The target is an MPN domain-containing protein from Alphaproteobacteria.

Target sequence: MRSPALRQVVPNADPREAHVAAMIDHLRRHLIAAQDRDERFHAIFLDRRNAYLGDAGFGTGCGPSLSLRMRELFARALELGTAGIVVAHNHPSGHCRPSQIDIAATRRLQAVGAALDIELLDHLVITREAVFSMRAGGLL

Starting nanobody, numbered sequentially along the chain: QLQLVESGGGLVQAGGSMRLSCAASGSTGPFFSGWHRQAPGKQRELVAAIFADSTTYDDSVKGRFTISRDNTKNTVYLQMNSLKVEDTAVYYCARIEDIFGDDVYWGQGTQVTVSS

In silico complex, binder last:
């Protein structure tokens, strides 16, 4: 069980903690819908200084194949002049631990990105109540 | 290099409205912008935040305050309605441009005073 970010009130209202919470809430809003059982993917596109260029959603788990989703993602990344990406997807089960399929897909995404000089900075698995960072978990 | 200038504060009667502005000079578009406030004798607290097109609010201001952004003017606004005496504070805008939050940029603050 995990506490909500807002339950842990920062005494001096640190903007860095607010920034992370706002980013996670933004991603969760795009990835999670009531009664939805589909996996969704979302990407945040960043420039060389890790500043925000844009973000977009891509396909569902029962939608286009992985190759088509990566093609769309990198097409958008190239249009924006992207140097780094953060990707996120949801687990309808509510368990934020990545599967072996997730790990393999992440490494493929990283390899394709590297060939285009686009760094995969993190892959987040997001549920209604929790987040797993593949970078913090040592999988990147 | 990045400078934030707040404006719009002042004296207002309880029940009234006021809009604060935070204009940024230079640099790229904002990743995170927020409004904080510090009432006399209290610690600074988050009031409202905006990230991309998503907004969040402290429970004490929900339904009364609205944060918004105009990217063409590189300006963030706080619309404050139904003001109460307890909203009296110095209001500061904050901005973080990079995803890792290495540096926070603050404005100088603008006083908002709500009289009964």
């Amino acid at each position: 069980m995990r506490s909500p970010a807002l339950r842990q009130v920062v005494p001096n209202a640190d903007p860095r903690e607010a920034h992370v919470a706002a980013m996670i809430d933004h991603l969760r809003r795009h990835l999670i819908a009531a009664q939805d059982r589909d996996e969704r993917f979302h990407a945040i596109f960043l420039d060389r200084r890790n500043a925000y260029l844009g973000d977009a959603g891509f396909g569902t788990g029962c939608g286009p194949s992985l190759s088509l989703r990566m093609r769309e993602l990198f097409a958008r990344a190239l249009e924006l002049g992207t140097a780094g990406i953060v990707v996120a997807h949801n687990h309808p089960s509510g368990h934020c631990r990545p599967s072996q399929i997730d790990i393999a897909a992440t490494r493929r995404l990283q390899a394709v990105g590297a060939a285009l000089d686009i760094e995969l900075l993190d892959h987040l698995v997001i549920t209604r109540e929790a987040v797993f960072s593949m970078r913090a978990g040592g999988l990147l | 290099q990045l400078q934030l200038v707040e404006s719009g504060g002042g004296l207002v009667q309880a029940g009234g409205s006021m809009r604060l502005s935070c204009a940024a000079s230079g640099s790229t578009g904002p990743f995170f912008s927020g409004w904080h406030r510090q009432a006399p004798g209290k610690q600074r607290e988050l009031v409202a935040a905006i990230f991309a097109d998503s907004t969040t609010y402290d429970d004490s201001v929900k339904g009364r305050f609205t944060i918004s952004r105009d990217n063409t003017k590189n300006t963030v606004y706080l619309q404050m309605n139904s003001l109460k005496v307890e909203d009296t504070a110095v209001y500061y805008c904050a901005r973080i441009e990079d995803i890792f939050g290495d540096d926070v940029y603050w404005g100088q603050g603008t006083q908002v005073t709500v009289s009964s």

Every structure and effect on binding here is a computed prediction, with nothing measured.

Do p.Ala52Gly and p.Phe100Leu make the nanobody bind better? Its Ala52 rests against target His26 and Tyr52, and its Phe100 against target Asn50. No, it is predicted to bind worse, so the starting design stays. Leu100 adds target Leu46 and Leu121, but Gly52 only grazes His26, and binder Ser54 loses a hydrogen bond to target Arg29. The losses may outweigh the gains, though neither edit is isolated.

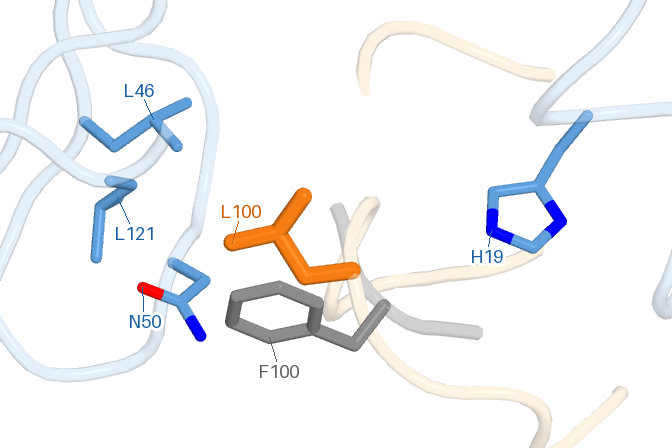
The p.Phe100Leu edit, with the old side chain gray, the new one orange, and target Leu46, Asn50 and Leu121 blue. In every panel, a dashed line is a polar contact in that particular model; a bond that most other predictions lack is treated as absent in the text.

Would p.Asp98Phe give a better binder? Binder Asp98, in CDR3, lies against the target's loop residue Asn50. No, the prediction is a far worse binder, and the edit is dropped. The nanobody cannot be placed reliably, so contacts offer no explanation. A bulky ring may fit poorly beside this polar residue.

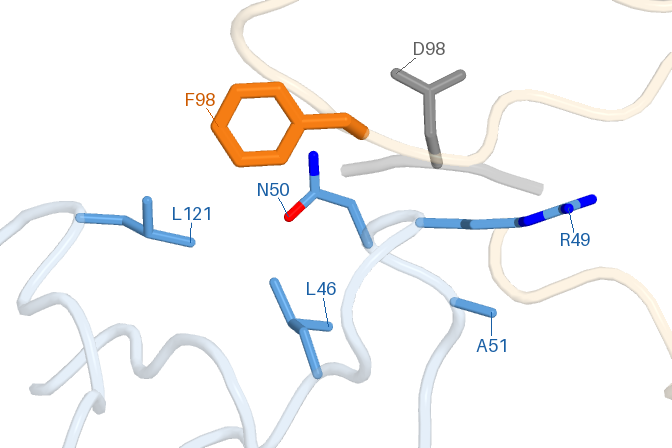
The p.Asp98Phe edit with target Arg49, Asn50 and Ala51.

Is p.Ile99Phe bad news for binding? Binder Ile99 touches target Met23 and Leu46, with backbone hydrogen bonds to His19 and Asn50. No, it is good news: predicted binding rises, and the edit is kept. Phe99 preserves these contacts and reaches target Val86. The larger ring probably fills the hydrophobic space between helix and strands more fully.

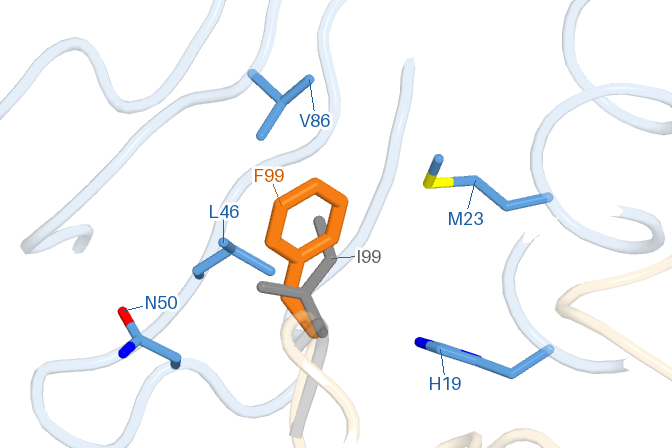
The p.Ile99Phe edit with target Met23, Leu46 and Val86.

Is the design with p.Asp53Leu and p.Phe99Ser predicted to bind more strongly? Binder Asp53 skims target His26 and His30, while Phe99 sits among Met23, Leu46 and Val86. No, it appears far weaker than the best design so far, and both edits are discarded. No dependable binding arrangement emerges. Small, polar serine would plausibly leave the hydrophobic space empty, but Leu53 may contribute too.

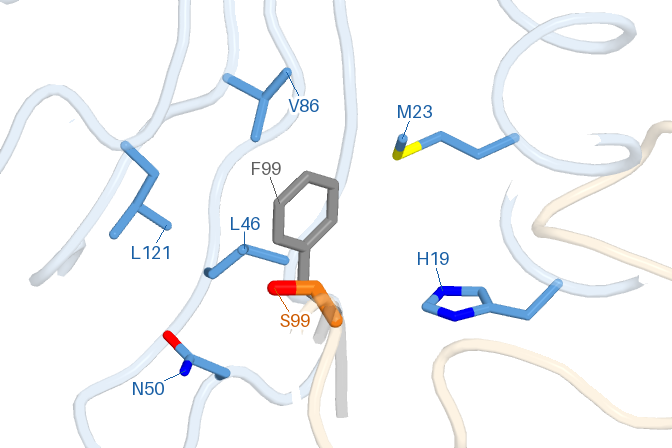
The p.Phe99Ser edit with target Met23, Leu46 and Val86.

Does binding drop with p.Ala52Val? Binder Ala52, in CDR2, meets target His26 and Tyr52. No, predicted binding holds about steady, and alanine stays. Valine touches the same two rings, suggesting room for a larger side chain but little reward here, even with a new hydrogen bond from binder His36 to the backbone of target Ala13.

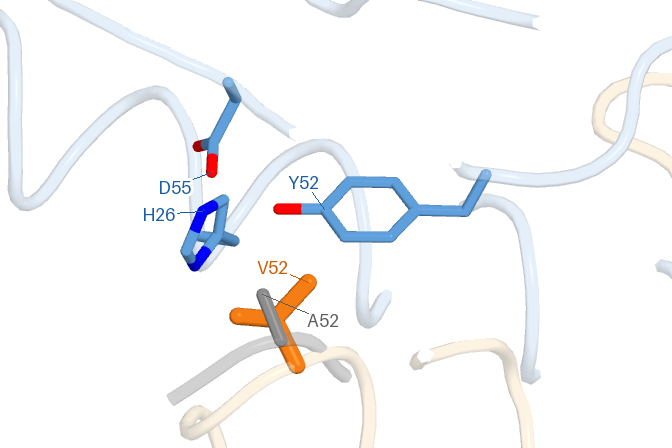
The p.Ala52Val edit with target His26 and Tyr52.

Do p.Pro30Ile and p.Ile96Met improve binding? Binder Pro30 brushes target Tyr52, and Ile96 presses against target Pro15, Arg16 and His19. No, modelled binding is far worse, and neither is kept. Ile30 hardly reaches target Ala51, Met96 loses Pro15, and binder Gly101 loses its backbone hydrogen bond to Arg16. Flexible methionine may fit this helix less snugly than branched isoleucine, although the edits cannot be separated.

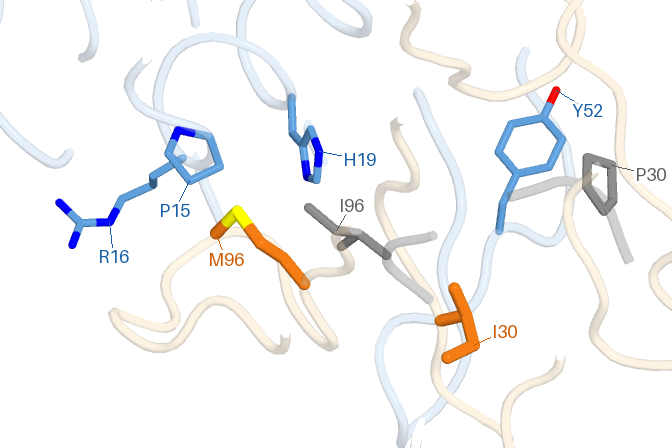
The p.Ile96Met and p.Pro30Ile edits with target Pro15, Arg16, His19 and Tyr52.

Would ordering p.Phe99Ile with p.Phe100Leu give a better binder? Binder Phe99 contacts target Met23, Leu46 and Val86, and Phe100 lies on target Asn50 and Leu121. No, a far worse binder is expected, so both phenylalanines stay. Ile99 loses Val86 and the backbone hydrogen bond to target His19, while Leu100 retains only Leu121. Undoing the earlier gain at position 99 likely explains part of the fall.

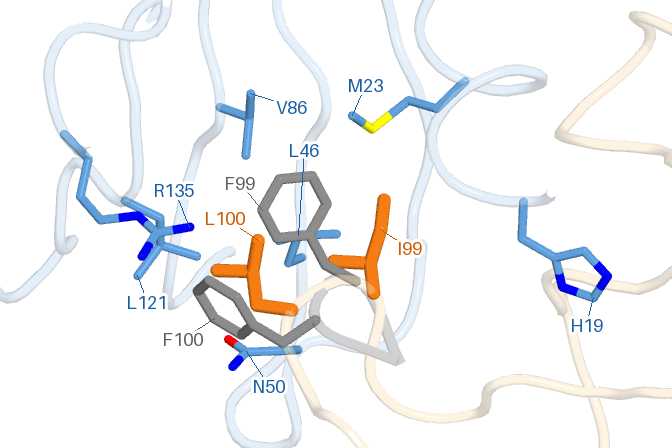
The p.Phe99Ile and p.Phe100Leu edits with target His19, Asn50, Val86 and Leu121.

Are p.Pro30Lys and p.Ser54Asp bad news for binding? Binder Pro30 only grazes target Tyr52, while Ser54 lies against target His26 and Arg29 and hydrogen-bonds to the histidine. No, predicted binding rises, and both edits carry forward. Lys30 settles against Tyr52, Asp54 keeps serine's contacts and adds a salt bridge to Arg29, and binder Phe31 gains target Ile44. Charge pairing and closer packing could both help.

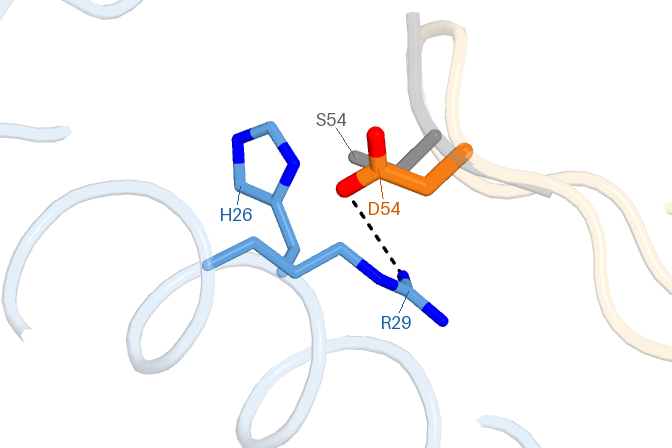
The p.Ser54Asp edit with target His26 and Arg29.

Is the p.Val104Asp design predicted to bind more strongly? Binder Val104 covers target Pro15 and Arg16. No, it appears to bind far more weakly, so valine remains. Asp104 forms a salt bridge with Arg16 but gives up the packing on both residues. The charge pair probably cannot repay the lost nonpolar contact and the cost of drawing a carboxylate out of water.

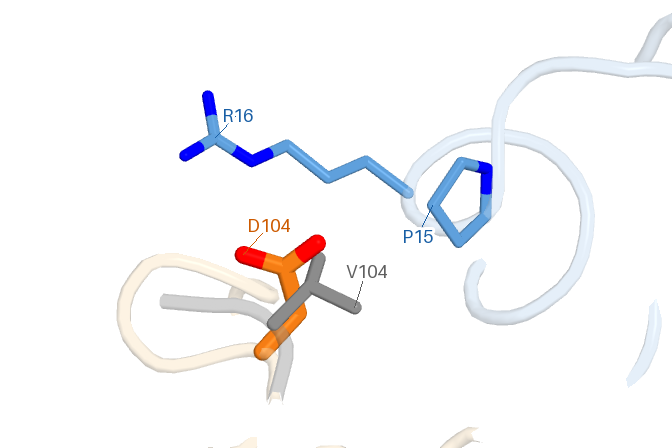
The p.Val104Asp edit with target Pro15 and Arg16.

Does binding drop with p.Phe51Tyr and p.Ile96Ser? Binder Phe51 lies along target His19, Ala22, Met23 and His26, and Ile96 meets target Pro15, Arg16 and His19. Yes, predicted binding drops sharply, and the pair is set aside. There is no trustworthy placement from which to read contacts. Each edit brings a hydroxyl to a site held by a nonpolar side chain, and either could be costly.

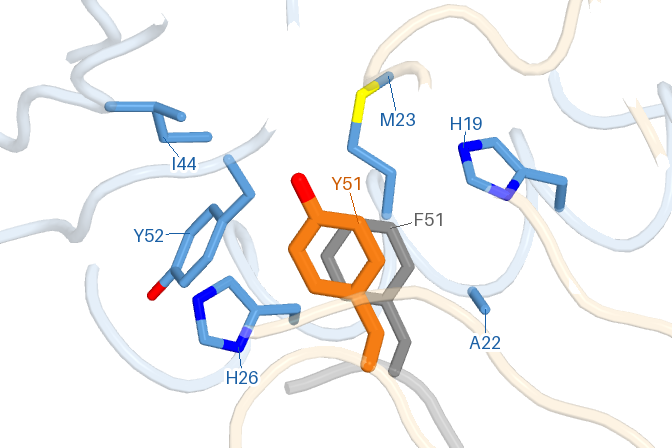
The p.Phe51Tyr edit with target His19, Ala22, Met23 and His26.

Do p.Lys30Phe and p.Asp98Asn make the nanobody bind better? Its Lys30 leans on target Tyr52, while Asp98 touches target Asn50 and makes a backbone hydrogen bond to His19. No, it is predicted to bind worse, and neither edit is adopted. Phe30 scarcely meets Tyr52, Asn98 keeps Asn50 but loses the hydrogen bond, and binder Phe31 leaves target Ile44 and Ala51. Either edit might unsettle the loops here.

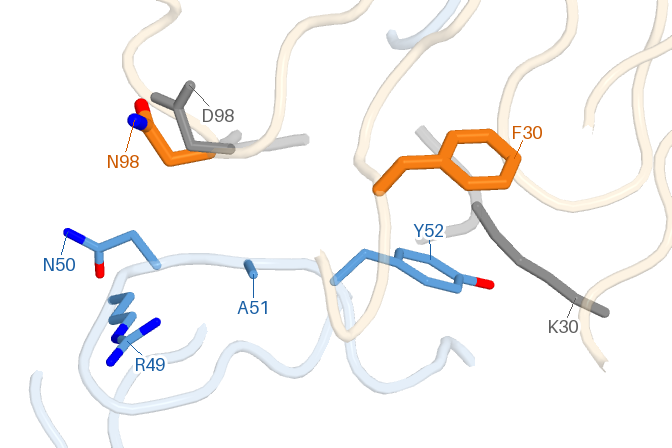
The p.Asp98Asn and p.Lys30Phe edits with target Asn50, Ala51 and Tyr52.

Would p.Phe32Tyr with p.Ala52Val beat the best design so far? Binder Phe32 rests on target Pro15, Ala18 and His19, while Ala52 now only brushes target His26. Yes, a better binder is predicted, and both edits are kept. Tyr32 holds the same partners, Val52 engages target His26 and Tyr52, and binder Asp53 gains a salt bridge to target Arg29. Valine alone made little difference in an earlier background, so the gain may come from tyrosine, from valine restoring lost packing, or from both.

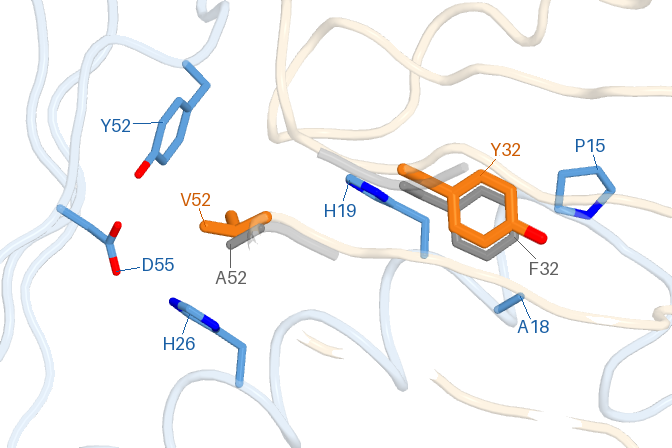
The p.Phe32Tyr and p.Ala52Val edits with target Pro15, Ala18, His19, His26 and Tyr52.

Are p.Tyr32Asn and p.Val104Thr bad news for binding? Binder Tyr32 spans target Pro15, Ala18 and His19, and Val104 sits against Pro15 and Arg16. Yes, predicted binding suffers badly, and both are discarded. Asn32 keeps only His19, and Thr104 makes faint contact with Pro15. Together, these more polar side chains seem to leave the surface around Pro15 poorly covered.

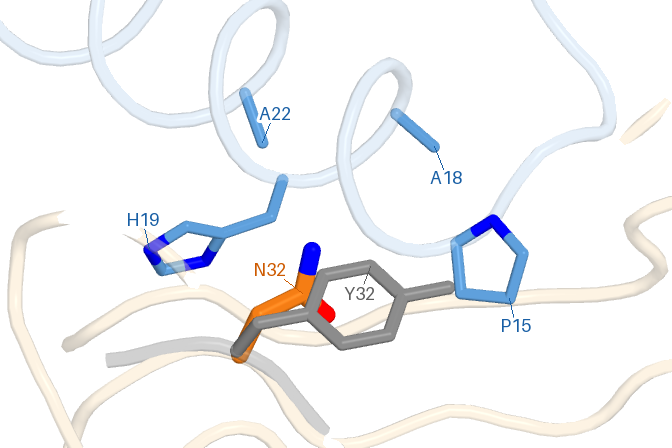
The p.Tyr32Asn edit with target Pro15, Ala18 and His19.

Is the design with p.Phe51Val and p.Asp53Thr predicted to bind more strongly? Binder Phe51 follows the target helix from His19 to His26, and Asp53 pairs with target Arg29. No, it appears far weaker and is not taken forward. Neither new residue holds a lasting target contact, and binder Asp54 loses its hydrogen bond to His26. Valine is probably too short to replace the ring, and threonine lacks the charge, but their shares are unknown.

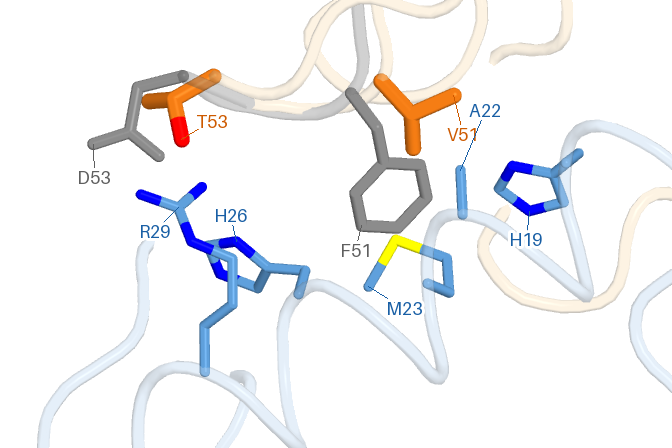
The p.Phe51Val and p.Asp53Thr edits with target His19, Ala22, Met23, His26 and Arg29.

Does binding drop with p.Ile96Ala? Binder Ile96 nestles against target Pro15, Arg16 and His19. Yes, computed binding drops steeply, so isoleucine stays. Ala96 merely grazes His19, and binder Tyr32 loses Pro15. This single edit suggests that isoleucine's bulk and shape help seat the nanobody, consistent with the paired designs that put methionine or serine here.

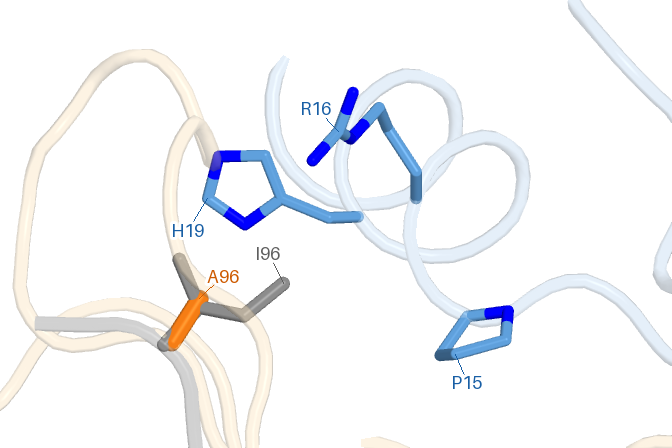
The p.Ile96Ala edit with target Pro15, Arg16 and His19.

Do p.Glu97Val and p.Val104His improve binding? Binder Glu97 skims target Asn50, Ala51 and Tyr52, while Val104 rests on target Pro15 and Arg16. No, predicted binding stays about the same, and neither is kept. Val97 remains peripheral, and His104 preserves the packing on both partners, though a few contacts elsewhere lapse. That packing, which aspartate and threonine gave up, may matter more than having valine itself.

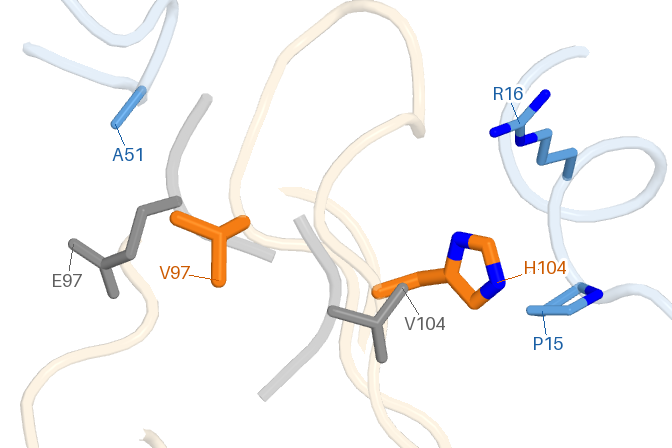
The p.Val104His and p.Glu97Val edits with target Pro15, Arg16 and Ala51.

The best design overall carries p.Pro30Lys, p.Phe32Tyr, p.Ala52Val, p.Ser54Asp and p.Ile99Phe. It is predicted to bind far better than the starting nanobody, with a confidently modelled interface.

Final sequence: QLQLVESGGGLVQAGGSMRLSCAASGSTGKFYSGWHRQAPGKQRELVAAIFVDDTTYDDSVKGRFTISRDNTKNTVYLQMNSLKVEDTAVYYCARIEDFFGDDVYWGQGTQVTVSS

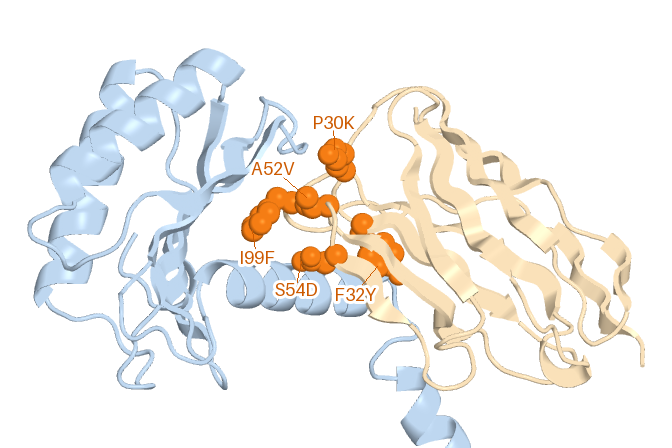
The whole final complex, with the target pale blue, the binder pale orange and the side chains that differ from the start as orange spheres.

The predictions favor a binder that packs closely along the target helix from Pro15 to His26. On the binder, that means isoleucine at 96, an aromatic ring at 32, phenylalanine at 51, a small nonpolar side chain at 52, and a residue at 104 that covers target Pro15 and Arg16. They also favor binder Phe99, whose ring reaches target Met23, Ile44, Leu46 and Val86 while its backbone bonds to His19 and Asn50, with binder Asp98 and Phe100 retained on either side.

Around this core, the favored design sets binder Asp53 and Asp54 against target Arg29, and binder Lys30 and Phe31 against target Tyr52. Support is firmest at binder positions 96, 98, 99 and 104, where single edits shift predicted binding. The predictions argue against shrinking the core side chains, putting a bulky ring at 98, or trading the packing at 104 for a salt bridge.